Designing a minibinder against an Aeromonas cavernicola DUF4878 protein

This site on the DUF4878 domain-containing protein from Aeromonas cavernicola mixes acidic loops, exposed hydrophobic side chains and lysines on neighboring strands. The chemical problem is to cover the greasy parts when the charged groups beside them are costly to strip of water.

Target sequence: MIRGVVYFFVSSFFSSLSIASSCPAADFNSFIKIYSKDIGIQERFIMDTVEYTYLVEGELDIEEKKEEKNRAVISFPIVKTASLNDSAIISVHHDELELEIKGADDGYLMKFLFIAKNKCWYLYAIRDLSM

The starting design is a helical minibinder of 90 residues: NEMERTVDEAREALEERGVEVDEELFAELREVAREAGVTNPAFIARIERKAERAVDRIAAIEDPAERLDLQRRYLNFFIRLLRFWIIAKQ

The two are predicted to dock like this:
């Protein structure tokens, strides 16, 4: 009568002991496919601080600004592929460990940079080069 | 294209106010505008508003050397801005 409950507890116990740093994929391209669609993965595979780059347009200059952001103040999802239209171009640059998203003729350009750590990849920088 | 037209109009506006234009920089700006091929109406409107402000500020300067310096600064700014757009578009 309670046989299923005992199995469920044992299964849950082993699941809760899973290595938190286990990587969801074996290669960067596969990792990015999962990362882009899963908020939990985005929250887990991020460095404690992230370098955030953005552009500031003055009257006579365009200045690149960099800030360090604690992960606690970052809003997820950080990669919003569900809100992208069909014309957006998503590029994965394996050699640079980079996810690039370009909008369709709207000046949108985002780059997400990862480092190899704990046999997986962690977000360490976001570059918002949108105009 | 529309951005090339915006460049031509800004040049014409400066000339109408008696401002001597930098031919080399305007030629470069026009070429970059052609390459950028901007069709986004919000971006074009943003550029037009800044160009209108630029013309007014340049024309308000009495000293010809200072006026030319400000013109060159604005032209280099617009060239750089359009090059950022080209990068994002690719």
């Amino acid at each position: 009568m309670i046989r299923g409950v005992v199995y469920f507890f044992v299964s849950s116990f082993f699941s809760s002991l899973s290595i938190a740093s286990s990587c969801p994929a074996a290669d960067f391209n596969s990792f990015i496919k999962i990362y882009s669609k899963d908020i939990g993965i985005q929250e887990r595979f991020i460095m404690d601080t992230v370098e955030y780059t953005y552009l500031v347009e003055g009257e006579l200059d365009i200045e690149e600004k960099k800030e360090e952001k604690n992960r606690a103040v970052i809003s997820f999802p950080i990669v919003k592929t569900a809100s992208l239209n069909d014309s957006a171009i998503i590029s994965v640059h394996h050699d640079e460990l980079e996810l690039e998203i370009k909008g369709a003729d709207d000046g949108y350009l985002m780059k997400f940079l990862f480092i190899a750590k704990n046999k997986c990849w962690y977000l360490y920088a976001i570059r918002d080069l949108s105009m | 294209n529309e951005m090339e037209r915006t460049v031509d109009e800004a040049r014409e506006a400066l000339e109408e106010r008696g401002v001597e234009v930098d031919e080399e920089l305007f030629a470069e700006l026009r070429e970059v505008a052609r390459e950028a091929g901007v069709t986004n109406p919000a971006f074009i409107a943003r550029i037009e508003r800044k160009a209108e402000r630029a013309v007014d500020r340049i024309a308000a300067i009495e000293d010809p050397a200072e006026r030319l310096d400000l013109q060159r600064r604005y032209l280099n700014f617009f060239i750089r801005l359009l090059r950022f757009w080209i990068i994002a578009k690719q």

All structures and outcomes here are model predictions, and none comes from an experiment.

Binder helix 3 faces target E57 and E59, while helix 4 runs from target L60 and I62 toward M131 and the D105 loop. Each variant makes a substitution in the incumbent, the best binder so far.

The first variant, R80→Q in helix 4, leaves the calculation indifferent. Arginine lies against target I62 and hydrogen bonds to its backbone, whereas glutamine keeps only the packing. That hydrogen bond appears dispensable, but with no gain, R80 stays.

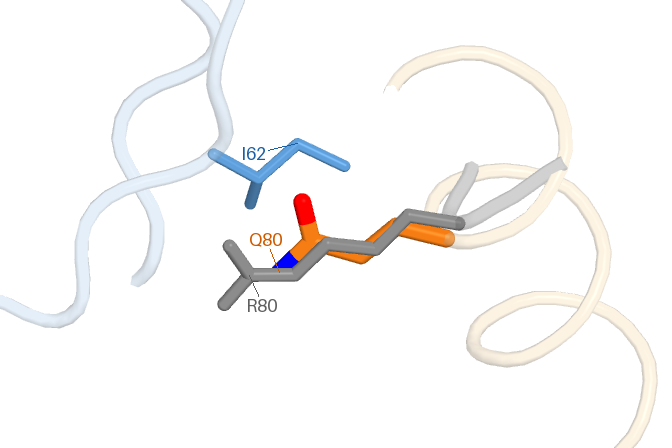
R80→Q beside target I62, with the old side chain gray, the new one orange and target residues blue. Only one of the repeated predictions is pictured each time, with dashes for its possible hydrogen bonds; the discussion ignores those that don't recur across predictions.

R57→M in helix 3 is disfavored by the calculation. Arginine rests against target E59 and forms a salt bridge with it, while methionine finds no lasting contact. A long side chain without the positive charge seems insufficient here.

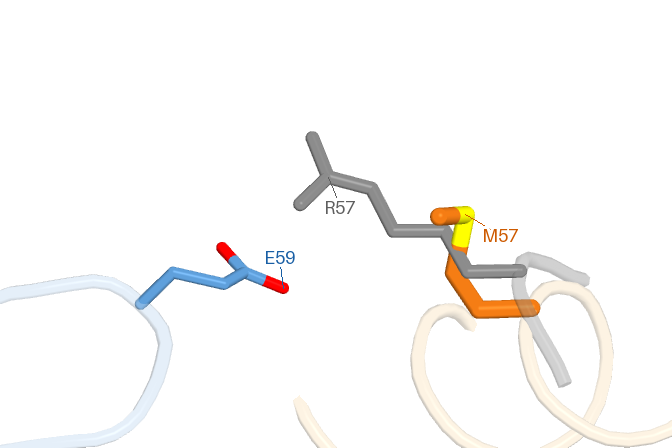
R57→M shown with target E59.

A88→F, near the end of helix 4, is also disfavored. Alanine fits against target G107 and L109. Phenylalanine keeps L109 and trades G107 for M131, while binder L81 and F84 both lose target I62. The ring probably takes up enough room to disturb the seating of the helix.

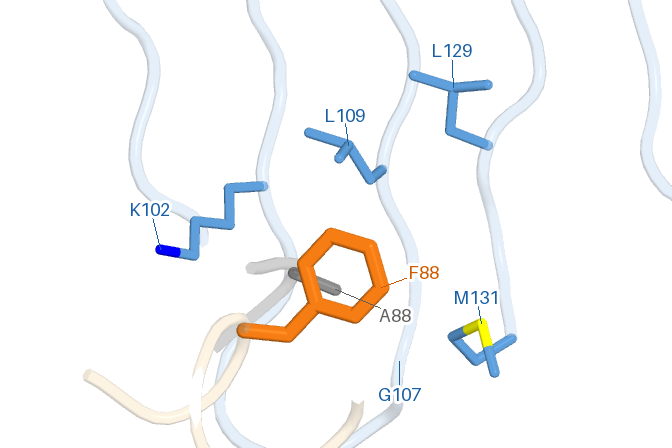
A88→F among target G107, L109 and M131.

With F84→Y in helix 4, the calculation favors the variant, and it becomes the incumbent. Tyrosine preserves the ring's contacts with target L55, I62 and M131 and adds a hydrogen bond to E64. Binder F43 and W85 also reach M131, although binder K50 loses contacts with target G58 and E59. The hydroxyl plausibly suits a spot where a hydrophobic patch meets a carboxylate.

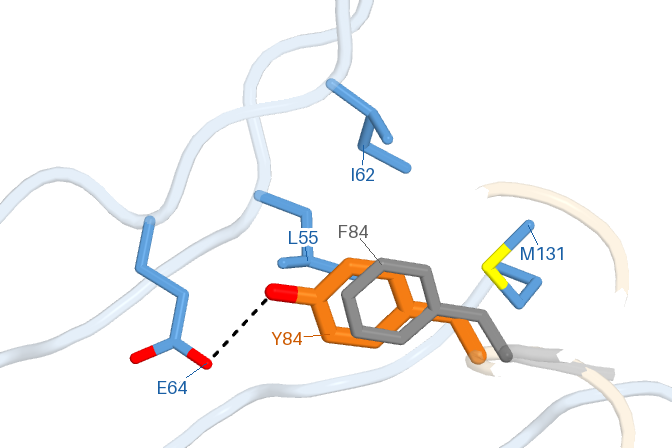
F84→Y with target L55, I62, E64 and M131.

N40→S, in the loop before helix 3, comes out disfavored. Asparagine hydrogen bonds to the backbone of target D105, which serine only grazes, perhaps because it is too short. A backbone hydrogen bond from binder I87 to target K102 disappears as well.

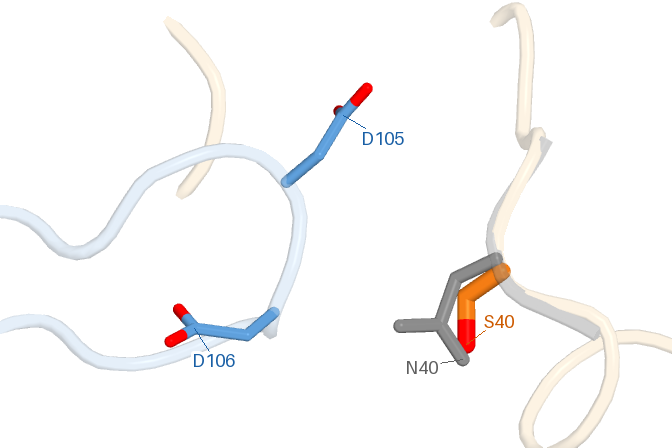
N40→S near target D105 and D106.

At the binder's C terminus, Q90→E is neither favored nor disfavored. Glutamine only brushes target K102 in the incumbent, and glutamate makes a backbone hydrogen bond to it. Binder I87 loses its own bond to that lysine, so the changes may cancel. Q90 is retained.

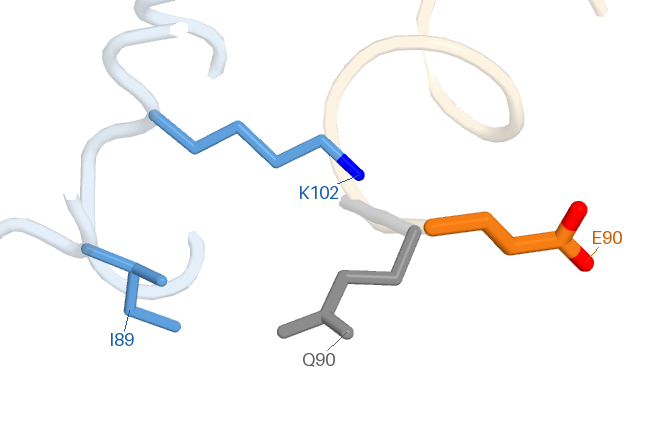
Q90→E alongside target I89 and K102.

F77→L in helix 4 is favored and joins Y84 in the incumbent. Phenylalanine contacts target E57, L60 and D61, while leucine contacts L60, D61 and I62. Binder K50 regains its hydrogen bonds to the backbone of target G58 and E59 and adds a salt bridge to E59. The smaller hydrophobe may let this acidic loop settle better against the binder.

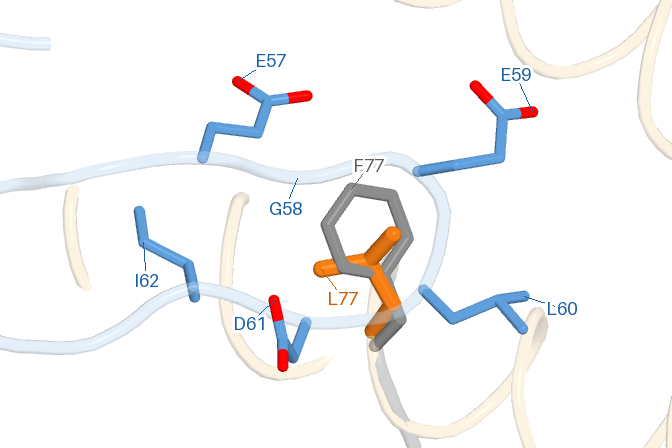
F77→L against the target segment from E57 to I62.

Earlier in helix 4, L70→I makes no appreciable difference to the calculation, so leucine stays. Leucine sits against target L60, and isoleucine hardly reaches it. Close packing at this edge of the interface seems to matter little.

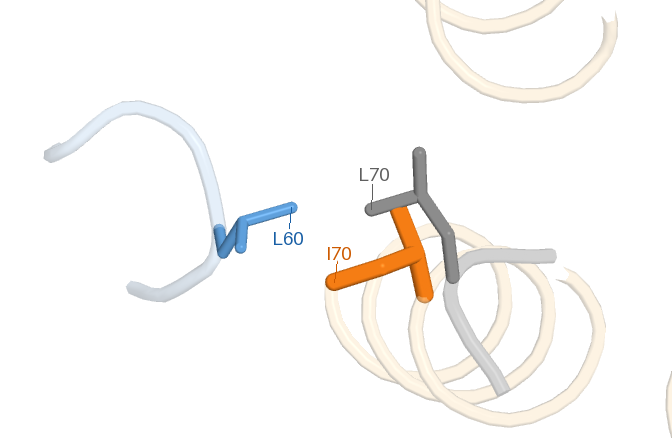
L70→I next to target L60.

R80→E comes out level with the incumbent and is not kept. Like glutamine, glutamate stays against target I62 without the hydrogen bond to its backbone. Tolerance of a charge reversal suggests that the charged tip contributes little here.

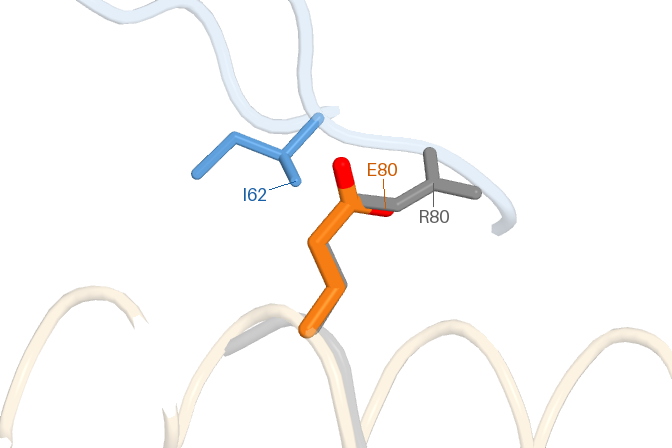
R80→E shown with target I62.

Y74→H in helix 4 is disfavored by the calculation. Tyrosine covers target E59 and L60 and hydrogen bonds to E59, but histidine keeps only L60. Binder K50 also loses its bonds to target G58 and E59. The longer phenol side chain probably helps hold the loop where the lysine can engage it.

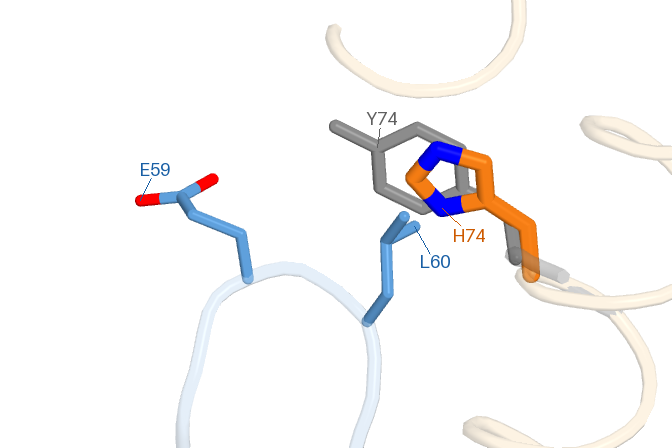
Y74→H beside target E59 and L60.

For I87→E, near the end of helix 4, the calculation comes down in favor, and the substitution is carried forward. Isoleucine only skims target K102 and L109. Glutamate lies against L109, forms a salt bridge with target K111 and makes a backbone hydrogen bond to K102. Binder Q90 also gains hydrogen bonds to the backbone of target S87 and G103. The benefit could come from a polar residue suiting this lysine-lined edge and a better seated tail, so the salt bridge need not be the cause.

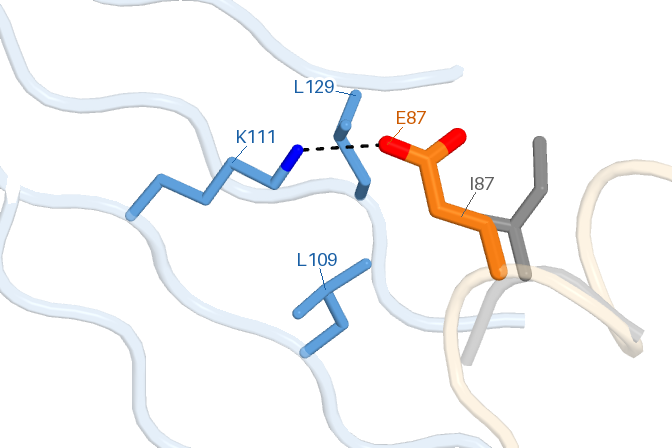
I87→E with target L109, K111 and L129.

At the same position, E87→Y is strongly disfavored. Tyrosine keeps contact with target K102 and L109 and hydrogen bonds to E100, but gives up the K111 salt bridge. Along the binder helix, L81 loses target I62, Y84 loses its bond to target E64, and W85 loses target M131. Accommodating the ring appears to cost contacts at the center of the interface.

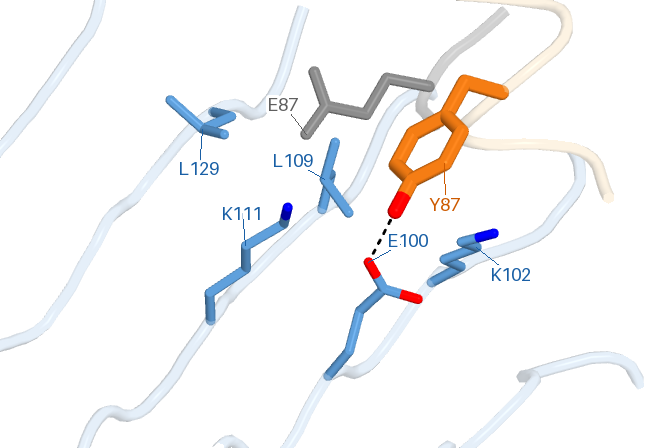
E87→Y among target E100, K102, L109 and K111.

R73→E in helix 4 draws no preference from the calculation, and R73 remains. Both side chains lean on target L60, presumably through their methylene groups, which would explain why the charge matters little.

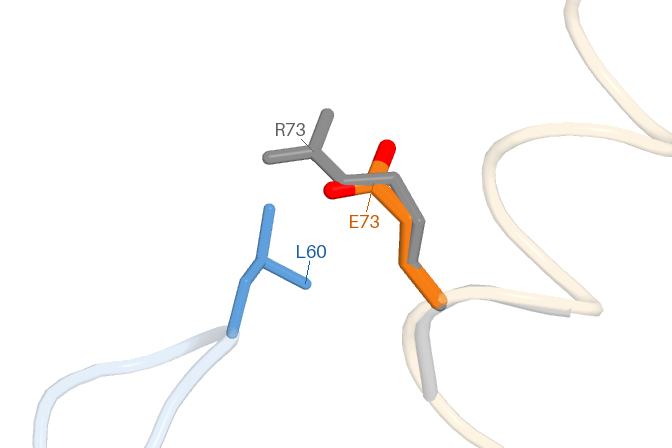
R73→E next to target L60.

W85→H in helix 4 is heavily disfavored. Tryptophan spans target D105, D106, G107 and M131, whereas histidine makes only glancing contact with that loop. Binder N40 and R46 gain hydrogen bonds, but binder L81 and A88 lose target M131 and L109 respectively, and Y84 loses its bond to target E64. The broad indole likely braces this whole region in a way the smaller ring cannot.

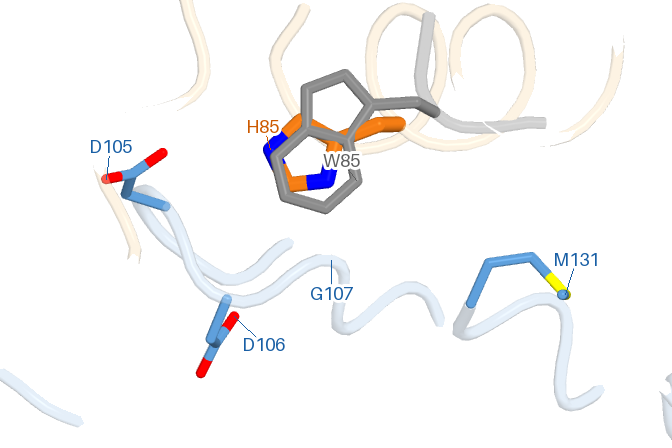
W85→H with target D105, D106, G107 and M131.

E87→S ends in a near tie, leaving glutamate in place. Serine keeps the backbone hydrogen bond to target K102 but loses the L109 contact and the K111 salt bridge, while binder R46 and K50 gain packing with target M131 and E57 respectively. The salt bridge therefore looks optional, with either polar, nonaromatic residue serving about equally well.

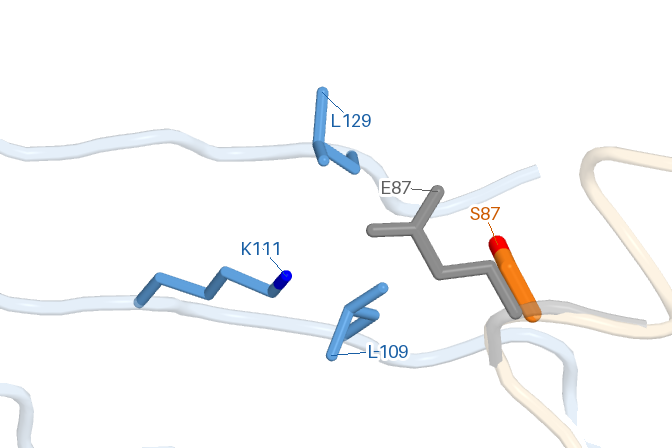
E87→S near target L109, K111 and L129.

K50→E in helix 3 is disfavored. Lysine forms salt bridges with target E57 and E59 and hydrogen bonds to the backbone of G58 and E59. Glutamate holds no stable contact, and binder Y74 and L81 lose target E59 and E57 respectively. Repulsion from the acidic loop is the likely cause.

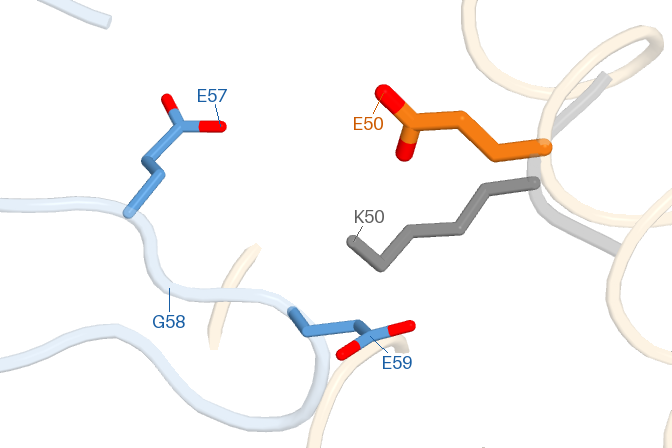
K50→E facing target E57, G58 and E59.

In the binder's tail, K89→Y is disfavored by a wide margin. Lysine makes a backbone hydrogen bond to target K102, while tyrosine instead lies against target D105. Binder Q90 takes over the K102 bond but loses target S87, I89 and G103. The ring seems to draw the tail out of its earlier arrangement.

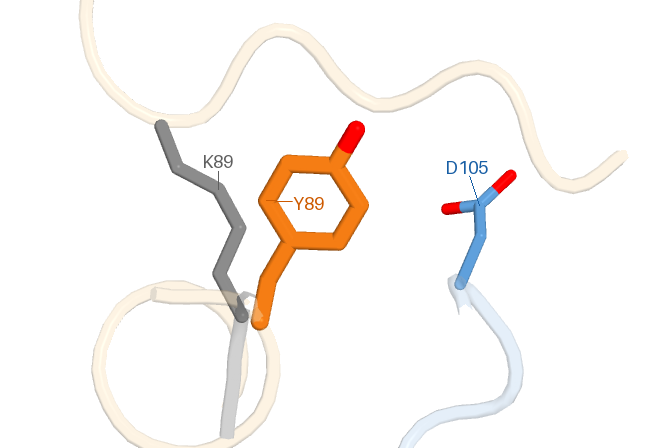
K89→Y beside target D105.

K89→Q leaves the calculation essentially unmoved and is not adopted. Glutamine preserves the backbone hydrogen bond to target K102, which needs no positive side chain. Binder E87 comes close to the like charge of target E100, with no evident net penalty.

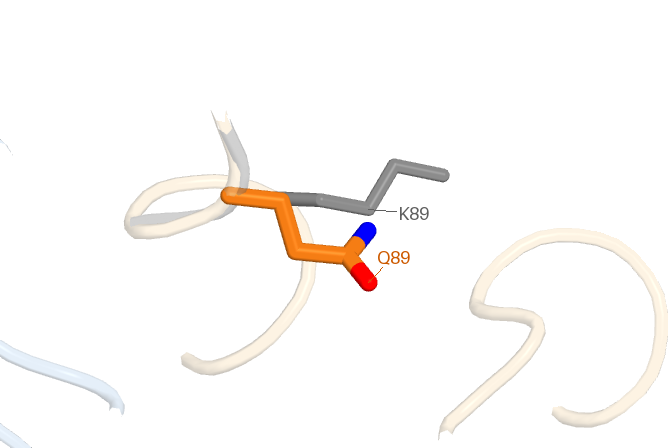
K89→Q, with no target residue near enough to be drawn.

The best design overall is F77→L/F84→Y/I87→E, which the calculation strongly favors over the start and predicts with a confident interface.

Final sequence: NEMERTVDEAREALEERGVEVDEELFAELREVAREAGVTNPAFIARIERKAERAVDRIAAIEDPAERLDLQRRYLNLFIRLLRYWIEAKQ

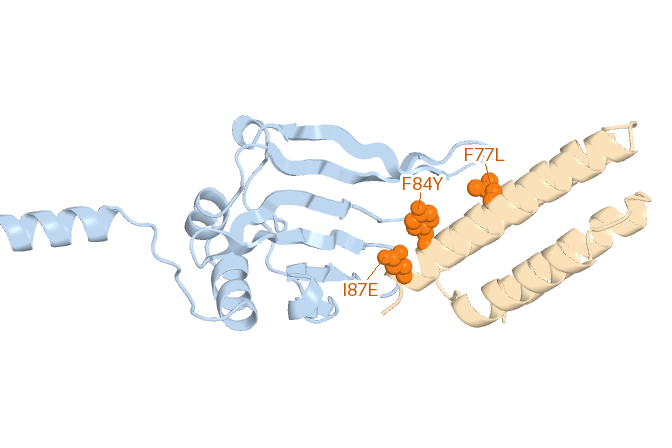
The final complex, with the target pale blue, the binder pale orange and side chains that differ from the start as orange spheres.

Against this target, the predictions favor positive charge on binder helix 3, notably K50 and R57, opposite target E57 and E59. On helix 4 they favor leucine over phenylalanine at 77, hydrogen-bonding tyrosines at 74 and 84, a broad tryptophan at 85 and a small alanine at 88. Binder N40 is preferred to serine for reaching the backbone of target D105, and binder position 87 does well with glutamate or serine.

Binder positions 70, 73, 80 and 90 tolerate the substitutions tried, and 89 accepts glutamine. The predictions argue against removing or reversing the positive charges facing the acidic loop, shrinking the rings at 74 or 85 to histidine, and placing bulky aromatics at 87, 88 or 89, where new local contacts come with losses elsewhere in the interface.